Designing a minibinder for an AraC-type DNA-binding protein

The target is an AraC-type DNA-binding protein from Thalassobaculum, and the sequence used here may be one domain of it. The binding site spans strands, loops and helices, mixing hydrophobic patches with charged residues, many of them arginines.

Target sequence: MSHVSRRVGRRSADRSDLAVEPLQPGLQHAEPDYSVRSEKMSVPSHPMDGRSIFQDFASGISLHATDAIEMADIQSRATLQPGVSLLLLLEGAVDATVEGTAIQCNARRGPVGRIISVTRPTTLLRTSTRGRYVRKVTLRIPLAWFEERGCGDPASTQSRELATFLRTHNSVKEWEPSTGAVRSAEDLLARSADGGVLASIAGERDMLNMLADALSAFRDDEPRPMPRHLRSRDIVRAQTARELILRSLDDGLHLPDIAEQTGMSVSTLQRVFRDCFGQTVMEFARVRRLEMARDLLDRDGLSVGDVAQRAGYSSPANFATAFHRKFGYPPSQVKERARRAAIAETEQV

The starting binder, with 92 residues and three helices: MSNFDIDFDSFDLERKEEFSDDLLGQSSWKLDWLEANAGEEYQEEVAEARKRLDAVTLAVFEQMMEDEIDPEALREAFSVAQEVSELYRRVR

The two are predicted to dock like this:
């Protein structure tokens, strides 16, 4: 009978700066050749700050849950054994590959899930990004678990899609977790590690609820829930916001006014804009203000300081740094570059 | 309540922006869901959480226009995100 161990999986980095030791001992138990690599020569002692929960079940299924902030830019490597990996992501993002196949998802528009089947030992590479907050649950279901239940045999399973998925190496399926599956994941993450037998039973219940929900995505005789889409109204609102931002660059951008005019709260405006255009309002406005500033420096007799103020910078030094980062040259060189271009054009006539 | 003791001074600007954008975006989505689905007994609490979220979203936005984010704004963003997540869990 497996004993549930719910511990924070932090360890001191090895002192040699050539650490090959697993940084999360429970993860090594479930994935025996787990290793961590950094772009630097050393591996940080605390790659995540927060909680990791590991639980092995008598069935052979293992669970790893995370509620933590990634503290380093690292790449971790593990070997997936034959079977199914189930990911339910509640918050944050996952950036991983399985034998070159990208497993990339984020929870910006609600919880998301992924189901991965491998038929042989397979390398998983995961990229951690410093500062990323992650709340997720991962199940590892051995292939034997499915074989004992006849799931791999089309003649004995109720789902031909599941049978095919289990036999197809490196198959990935998107899964939209139900409200019940999400609650089970949330309850598991909220539960105390030292809750005893009842906590162990609740953990198995929560694991089984998530597993059943994920497997129901393979029911041949029922429609699957459609992924959420951006609503047409949100797209129109975002496009309206984009135009308002462009008109407001010279007068100082006032986000509450744009939010009000588009019928959104400030926080909703930021989210919807990011979802529609792939960049934040701040990123968009910054780039456009710098482009406007370049045009002003080229055409008008305004000083760099005057242009910096119009672009919304209270510090000309900050403006110059941002301008140089964006364009590759300082704002003082705009007129000289325009003059050179004009001379080159005249010489061609 | 989160027990994370995050040293935001160790983050560069790109990390600060990514950290806040993730938290604020997910919180906004959760509040949209709560506004549409939570019972009337929750709506005052939801509205107050939205006000806090809007205030910190604006503060982060204004600071980013100067290419810096105050650690206090990041701590508030995290605190609001935790409050919204807990409310979301209680209702959902």
């Amino acid at each position: 009978m497996s004993h549930v161990s719910r511990r924070v999986g932090r360890r001191s980095a090895d002192r040699s700066d050539l650490a090959v030791e697993p940084l999360q001992p429970g993860l090594q138990h479930a994935e025996p050749d787990y290793s961590v690599r950094s772009e630097k020569m050393s591996v940080p002692s605390h790659p995540m700050d927060g909680r990791s929960i590991f639980q092995d079940f008598a069935s052979g299924i293992s669970l790893h849950a995370t509620d933590a902030i990634e503290m380093a830019d690292i790449q971790s490597r593990a070997t997936l054994q034959p079977g199914v990996s189930l990911l339910l992501l509640l918050e944050g993002a996952v950036d991983a590959t399985v034998e070159g196949t990208a497993i990339q998802c984020n929870a910006r528009r609600g919880p998301v899930g992924r189901i991965i089947s491998v038929t042989r030992p397979t390398t998983l590479l995961r990229t951690s990004t410093r500062g990323r907050y992650v709340r997720k649950v991962t199940l590892r279901i051995p292939l034997a678990w499915f074989e004992e239940r006849g799931c791999g045999d089309p003649a004995s399973t109720q789902s031909r899609e599941l049978a095919t998925f289990l036999r197809t190496h490196n198959s990935v399926k998107e899964w939209e977790p139900s409200t019940g599956a999400v609650r089970s994941a949330e309850d598991l993450l909220a539960r105390s590690a030292d809750g005893g037998v009842l906590a162990s039973i609740a953990g198995e219940r929560d694991m089984l609820n998530m597993l059943a929900d994920a497997l129901s995505a393979f029911r041949d005789d029922e429609p699957r829930p459609m992924p959420r889409h951006l609503r047409s109204r949100d797209i129109v609102r975002a496009q309206t916001a984009r135009e308002l931002i462009l008109r407001s660059l010279d007068d100082g951008l006032h986000l509450p006014d744009i939010a009000e005019q588009t019928g959104m709260s400030v926080s909703t405006l930021q989210r919807v804009f990011r979802d529609c255009f792939g960049q934040t309002v701040m990123e968009f406005a910054r780039v456009r203000r710098l482009e406007m500033a370049r045009d002003l420096l080229d055409r008008d007799g305004l000083s760099v300081g005057d242009v910096a103020q119009r672009a919304g910078y209270s510090s000309p030094a900050n403006f110059a740094t941002a301008f140089h980062r964006k364009f590759g040259y300082p704002p003082s060189q705009v007129k000289e570059r325009a003059r050179r271009a004009a001379i080159a054009e005249t010489e061609q006539v | 309540m989160s027990n994370f003791d995050i040293d935001f001074d160790s983050f560069d600007l790109e990390r600060k922006e990514e950290f806040s954008d993730d938290l604020l975006g997910q919180s906004s989505w959760k509040l949209d869901w709560l506004e549409a689905n939570a019972g009337e007994e929750y709506q005052e609490e939801v509205a107050e959480a939205r006000k806090r979220l809007d205030a910190v979203t604006l503060a982060v936005f204004e600071q980013m226009m100067e290419d810096e984010i105050d650690p206090e704004a990041l701590r508030e963003a995290f605190s609001v995100a935790q409050e919204v997540s807990e409310l979301y869990r209680r209702v959902r």

All structures and binding effects here are computed predictions, not measurements. Each variant is made from the baseline, the best design so far, and compared with it. Mutations always refer to the binder.

The variant F4->W/M64->D is expected to make little difference, so the starting design remains the baseline. In the binder's opening loop, tryptophan keeps phenylalanine's contacts with target G50, I69 and Y133, trading D49 for D67 and A68. On helix 2, D64 still touches target M282 and adds a salt bridge to R286, but binder D67 loses its bridge to target R325. The gains and losses may cancel.

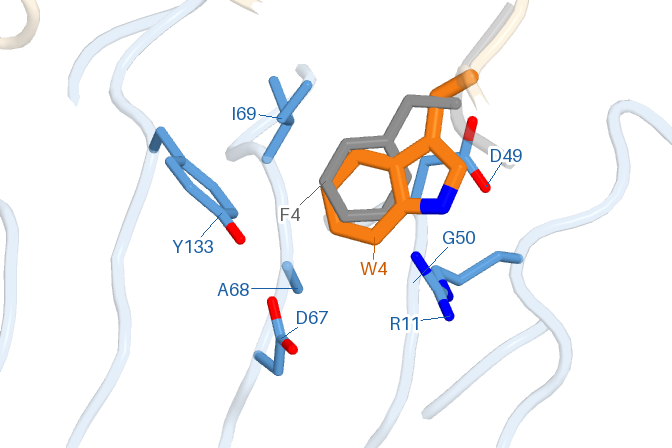
F4->W near target D49, I69 and Y133, with the old side chain gray, the new one orange and target residues blue. Dashes in these pictures mark polar contacts in a single prediction; the text goes by what most predictions agree on, which may be fewer bonds.

D21->E/L53->S is expected to hurt badly. In the baseline, D21 on helix 1 pairs with target R108 and R274, while L53 on helix 2 rests against target S267. The variant cannot be placed reliably on the target, so there are no new contacts to explain the result.

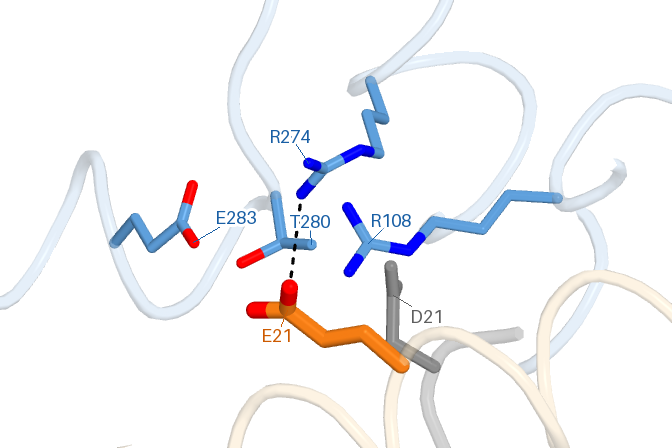
D21->E, shown with target R108, R274, T280 and E283.

R15->E/Q26->H/S85->T is expected to help greatly, and it becomes the baseline. On helix 1, reversing the charge at position 15 exchanges a salt bridge with target D73 for one with R130, though the acidic D73 stays close. H26 still lies against target E91 and A107, but hydrogen bonds to the backbone of L90 and A107 instead of G92. On helix 3, T85 gives up serine's hydrogen bond to target E91. The helix 1 contacts are plausible sources of the gain, but no mutation is tested alone.

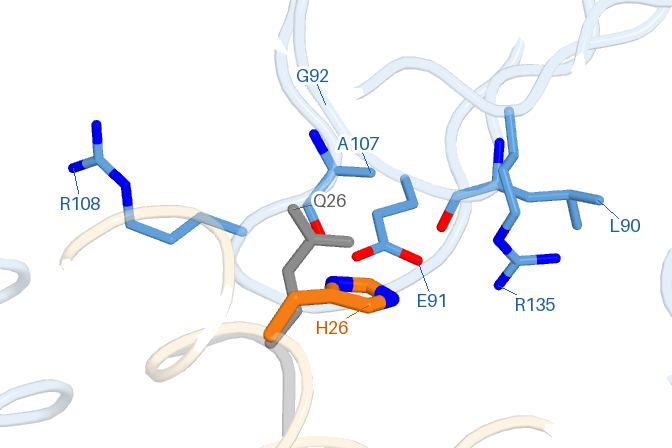
Q26->H among target L90, E91, G92 and A107.

Together, F4->K/M65->Y/F78->Y are expected to hurt a great deal. F4 nestles against target D49, G50, D67, A68, I69 and Y133, whereas lysine finds no lasting partner, and its loop neighbors lose contacts too. Both tyrosines preserve the earlier packing, and Y65 adds a hydrogen bond to the backbone of target L253. That makes the missing ring at position 4 the likeliest cause.

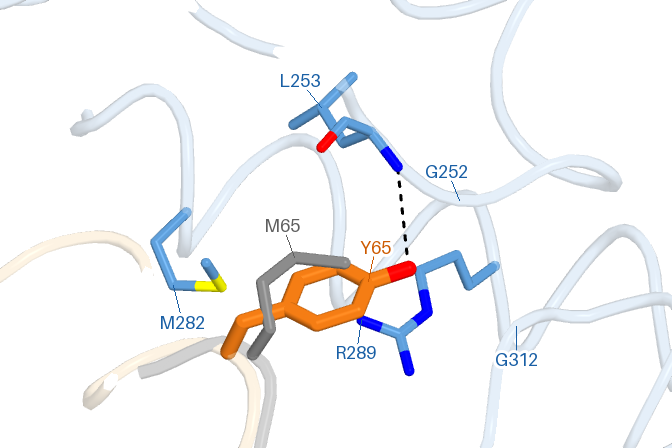
M65->Y beside target L253, M282 and R289.

With E17->K/F78->K, binding is expected to suffer severely. E17 on helix 1 forms a salt bridge with target R286, and F78 on helix 3 covers target I69 and Y133. Neither lysine holds a contact. A positive charge is probably a poor match both for an arginine and for a hydrophobic patch.

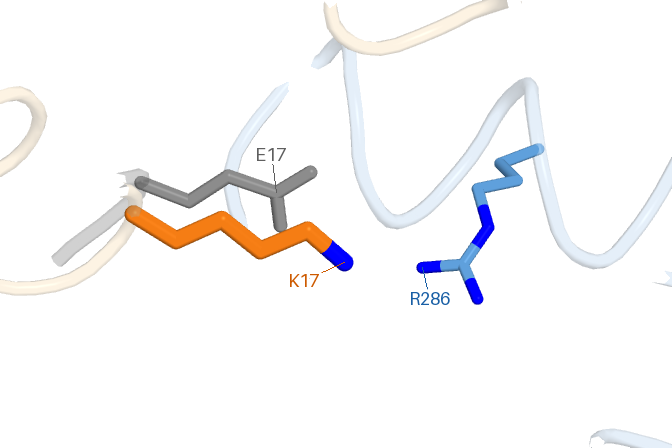
E17->K, shown with target R286.

The combination F11->M/D21->N/D22->E is expected to hurt. In the opening loop, F11 sits against target M71, R130 and G131, while methionine only grazes the last two. N21 exchanges a salt bridge with target R274 for a hydrogen bond to E283. E22 pairs with both target R108 and R274, which apparently does not make up for the losses.

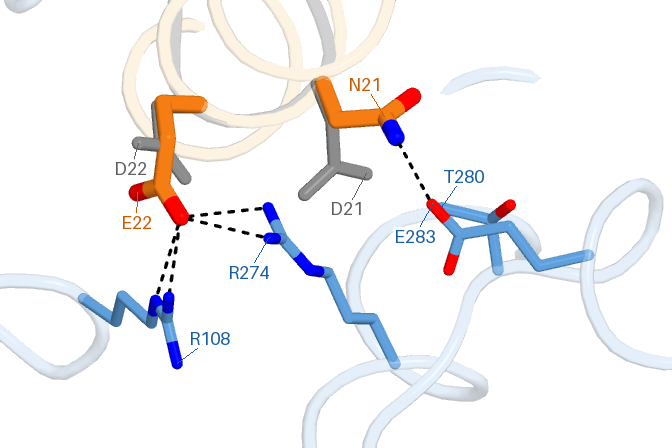
D21->N/D22->E near target R108, R274 and E283.

S28->L/M64->I is also expected to hurt. On helix 1, leucine loses serine's hydrogen bond to target R271 and extends to Q270. M64 lies against target M282 and bonds through its backbone to R286, but isoleucine merely brushes M282 and R289. Extra bulk at 28 or looser packing at 64 could be responsible.

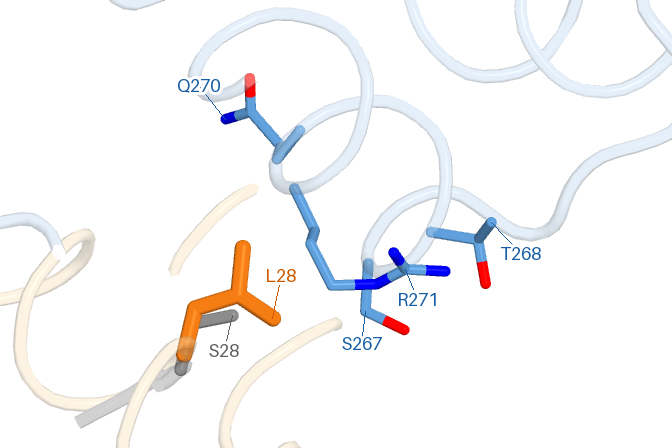
S28->L beside target S267, Q270 and R271.

Introducing F4->L/F11->Y/R89->E is expected to hurt sharply. The binder shifts on the target, and L4 retains only target I69 from phenylalanine's broad patch. Y11 replaces its packing with a hydrogen bond to the backbone of target R130. On helix 3, E89 gains a salt bridge to target R135, but loses arginine's bridges to D67 and E186 and puts a negative charge beside the latter. Reduced loop packing and charge repulsion may both contribute.

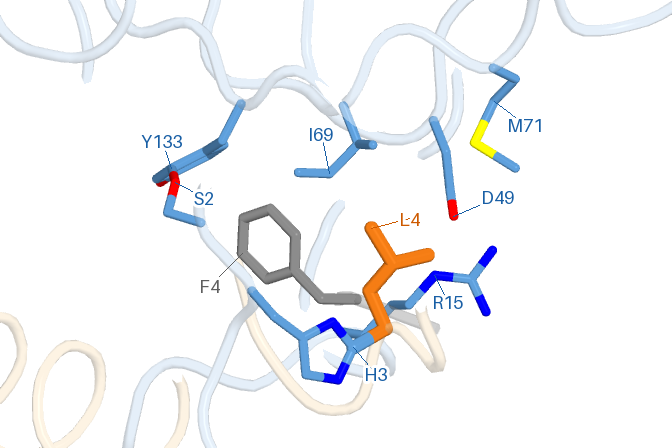
F4->L, shown with target D49, I69, M71 and Y133.

For L23->M/K30->F/R89->K, the expected harm is large. The binder again changes position. On helix 1, M23 loses leucine's contact with target Y133, and F30 meets target P225 instead of pairing with E91. K89 keeps arginine's charge but none of its partners. With the whole binder moving, it is hard to separate cause from consequence.

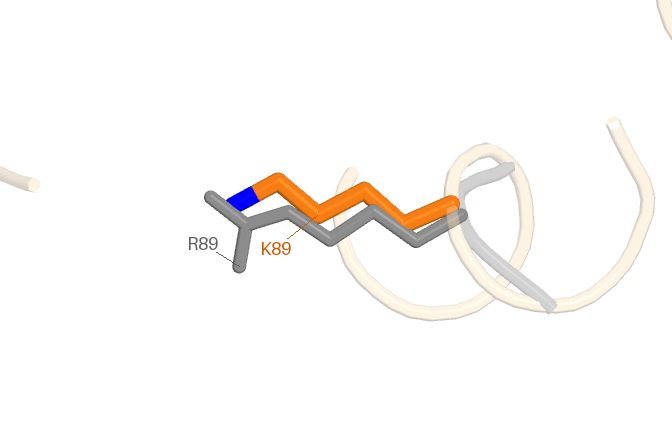
R89->K, with the old binder laid onto the new pose and no target residue near enough to draw.

S2->K/R92->L is expected to help, and both mutations join the baseline. At the binder's C terminus, leucine keeps the backbone hydrogen bond to target R183 and widens the packing from V182 to include R183 and E186. Charged side chains have nonpolar stems, which may suit a leucine neighbor. Position 2 has no stable contact before or after, so L92 is the more likely contributor, although the two are not tested separately.

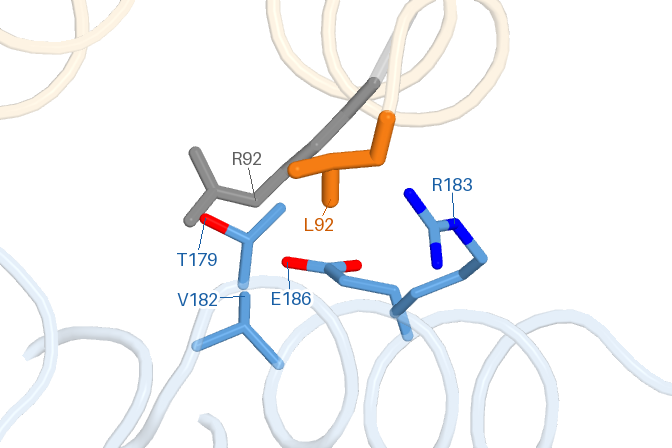
R92->L near target V182, R183 and E186.

The helix 1 pair S28->A/L31->V is expected to leave binding about the same, and the baseline stays. Alanine remains against target S267 and R271 without serine's hydrogen bond, while position 31 engages the target in neither form. The bond therefore looks dispensable, though rearranged salt bridges elsewhere could mask a cost.

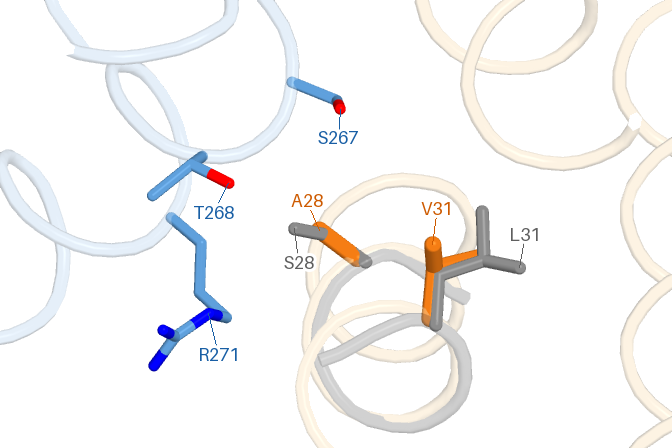
S28->A/L31->V, shown with target S267, T268 and R271.

Removing two acids with E15->L/D22->N is expected to hurt. L15 touches target M71 and R130 but cannot form glutamate's salt bridge. N22 trades a bridge with target R108 for a hydrogen bond to the backbone of G131. Binder F4 also loses part of its patch, so the cost may go beyond the missing charges.

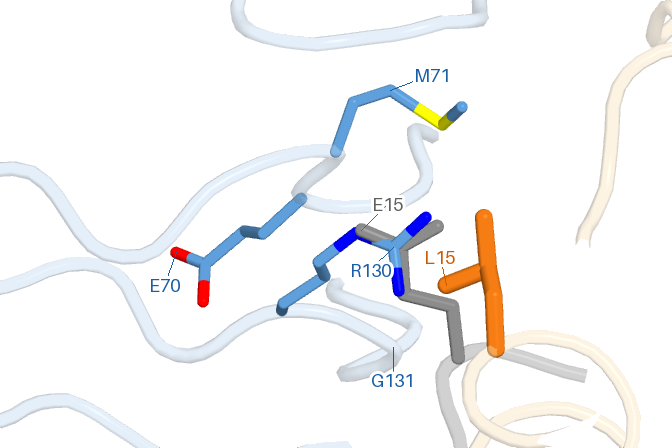
E15->L beside target M71, R130 and G131.

L13->A/E15->G/F78->N is expected to hurt substantially. Position 13 has no lasting target contact either way. G15 loses the bridge to target R130, and glycine may also loosen helix 1. The small, polar N78 no longer covers target I69 and Y133, and the binder's opening loop loses its hold on target D49.

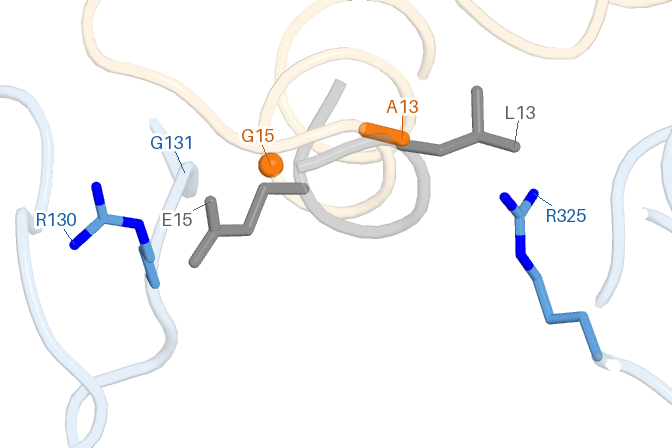
L13->A/E15->G, shown with target R130, G131 and R325.

The best design carries S2->K/R15->E/Q26->H/S85->T/R92->L. Together these mutations are expected to help greatly relative to the start, and the interface is modelled with confidence.

Final sequence: MKNFDIDFDSFDLEEKEEFSDDLLGHSSWKLDWLEANAGEEYQEEVAEARKRLDAVTLAVFEQMMEDEIDPEALREAFSVAQEVTELYRRVL

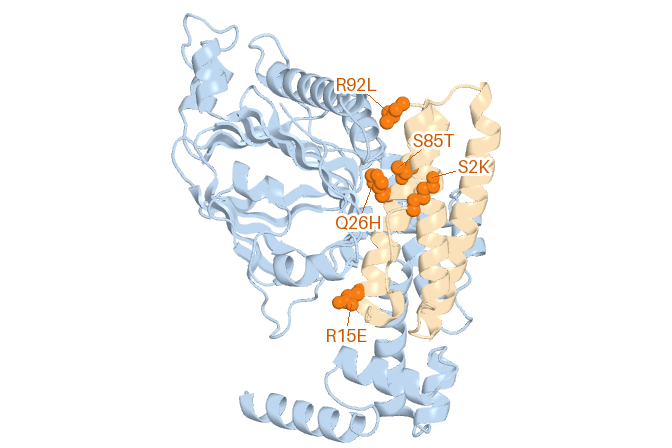
The whole final complex, with the target pale blue, the binder pale orange and side chains that differ from the start as orange spheres.

The predictions favor a binder that covers the target's hydrophobic patches. Binder F4, L23 and F78 gather around target Y133, with both rings also touching I69, while binder F11 lies on target M71, R130 and G131. Tryptophan appears tolerated at position 4. On helix 2, binder F61 covers target L253, L255, V281 and M282, though no variant tests it.

Around that packing, the predictions favor acids at binder positions 15, 17, 21 and 22, facing target R130, R286, R274 and R108 respectively. They also favor histidine at 26 for bonds to the target backbone, a small residue at 28, arginine at 89 and leucine at 92. Because mutations come in groups, each preference is an inference. On that evidence, the changes to avoid are removing the aromatic rings at 4, 11 or 78, and neutralizing or reversing the acids that face the target's arginines.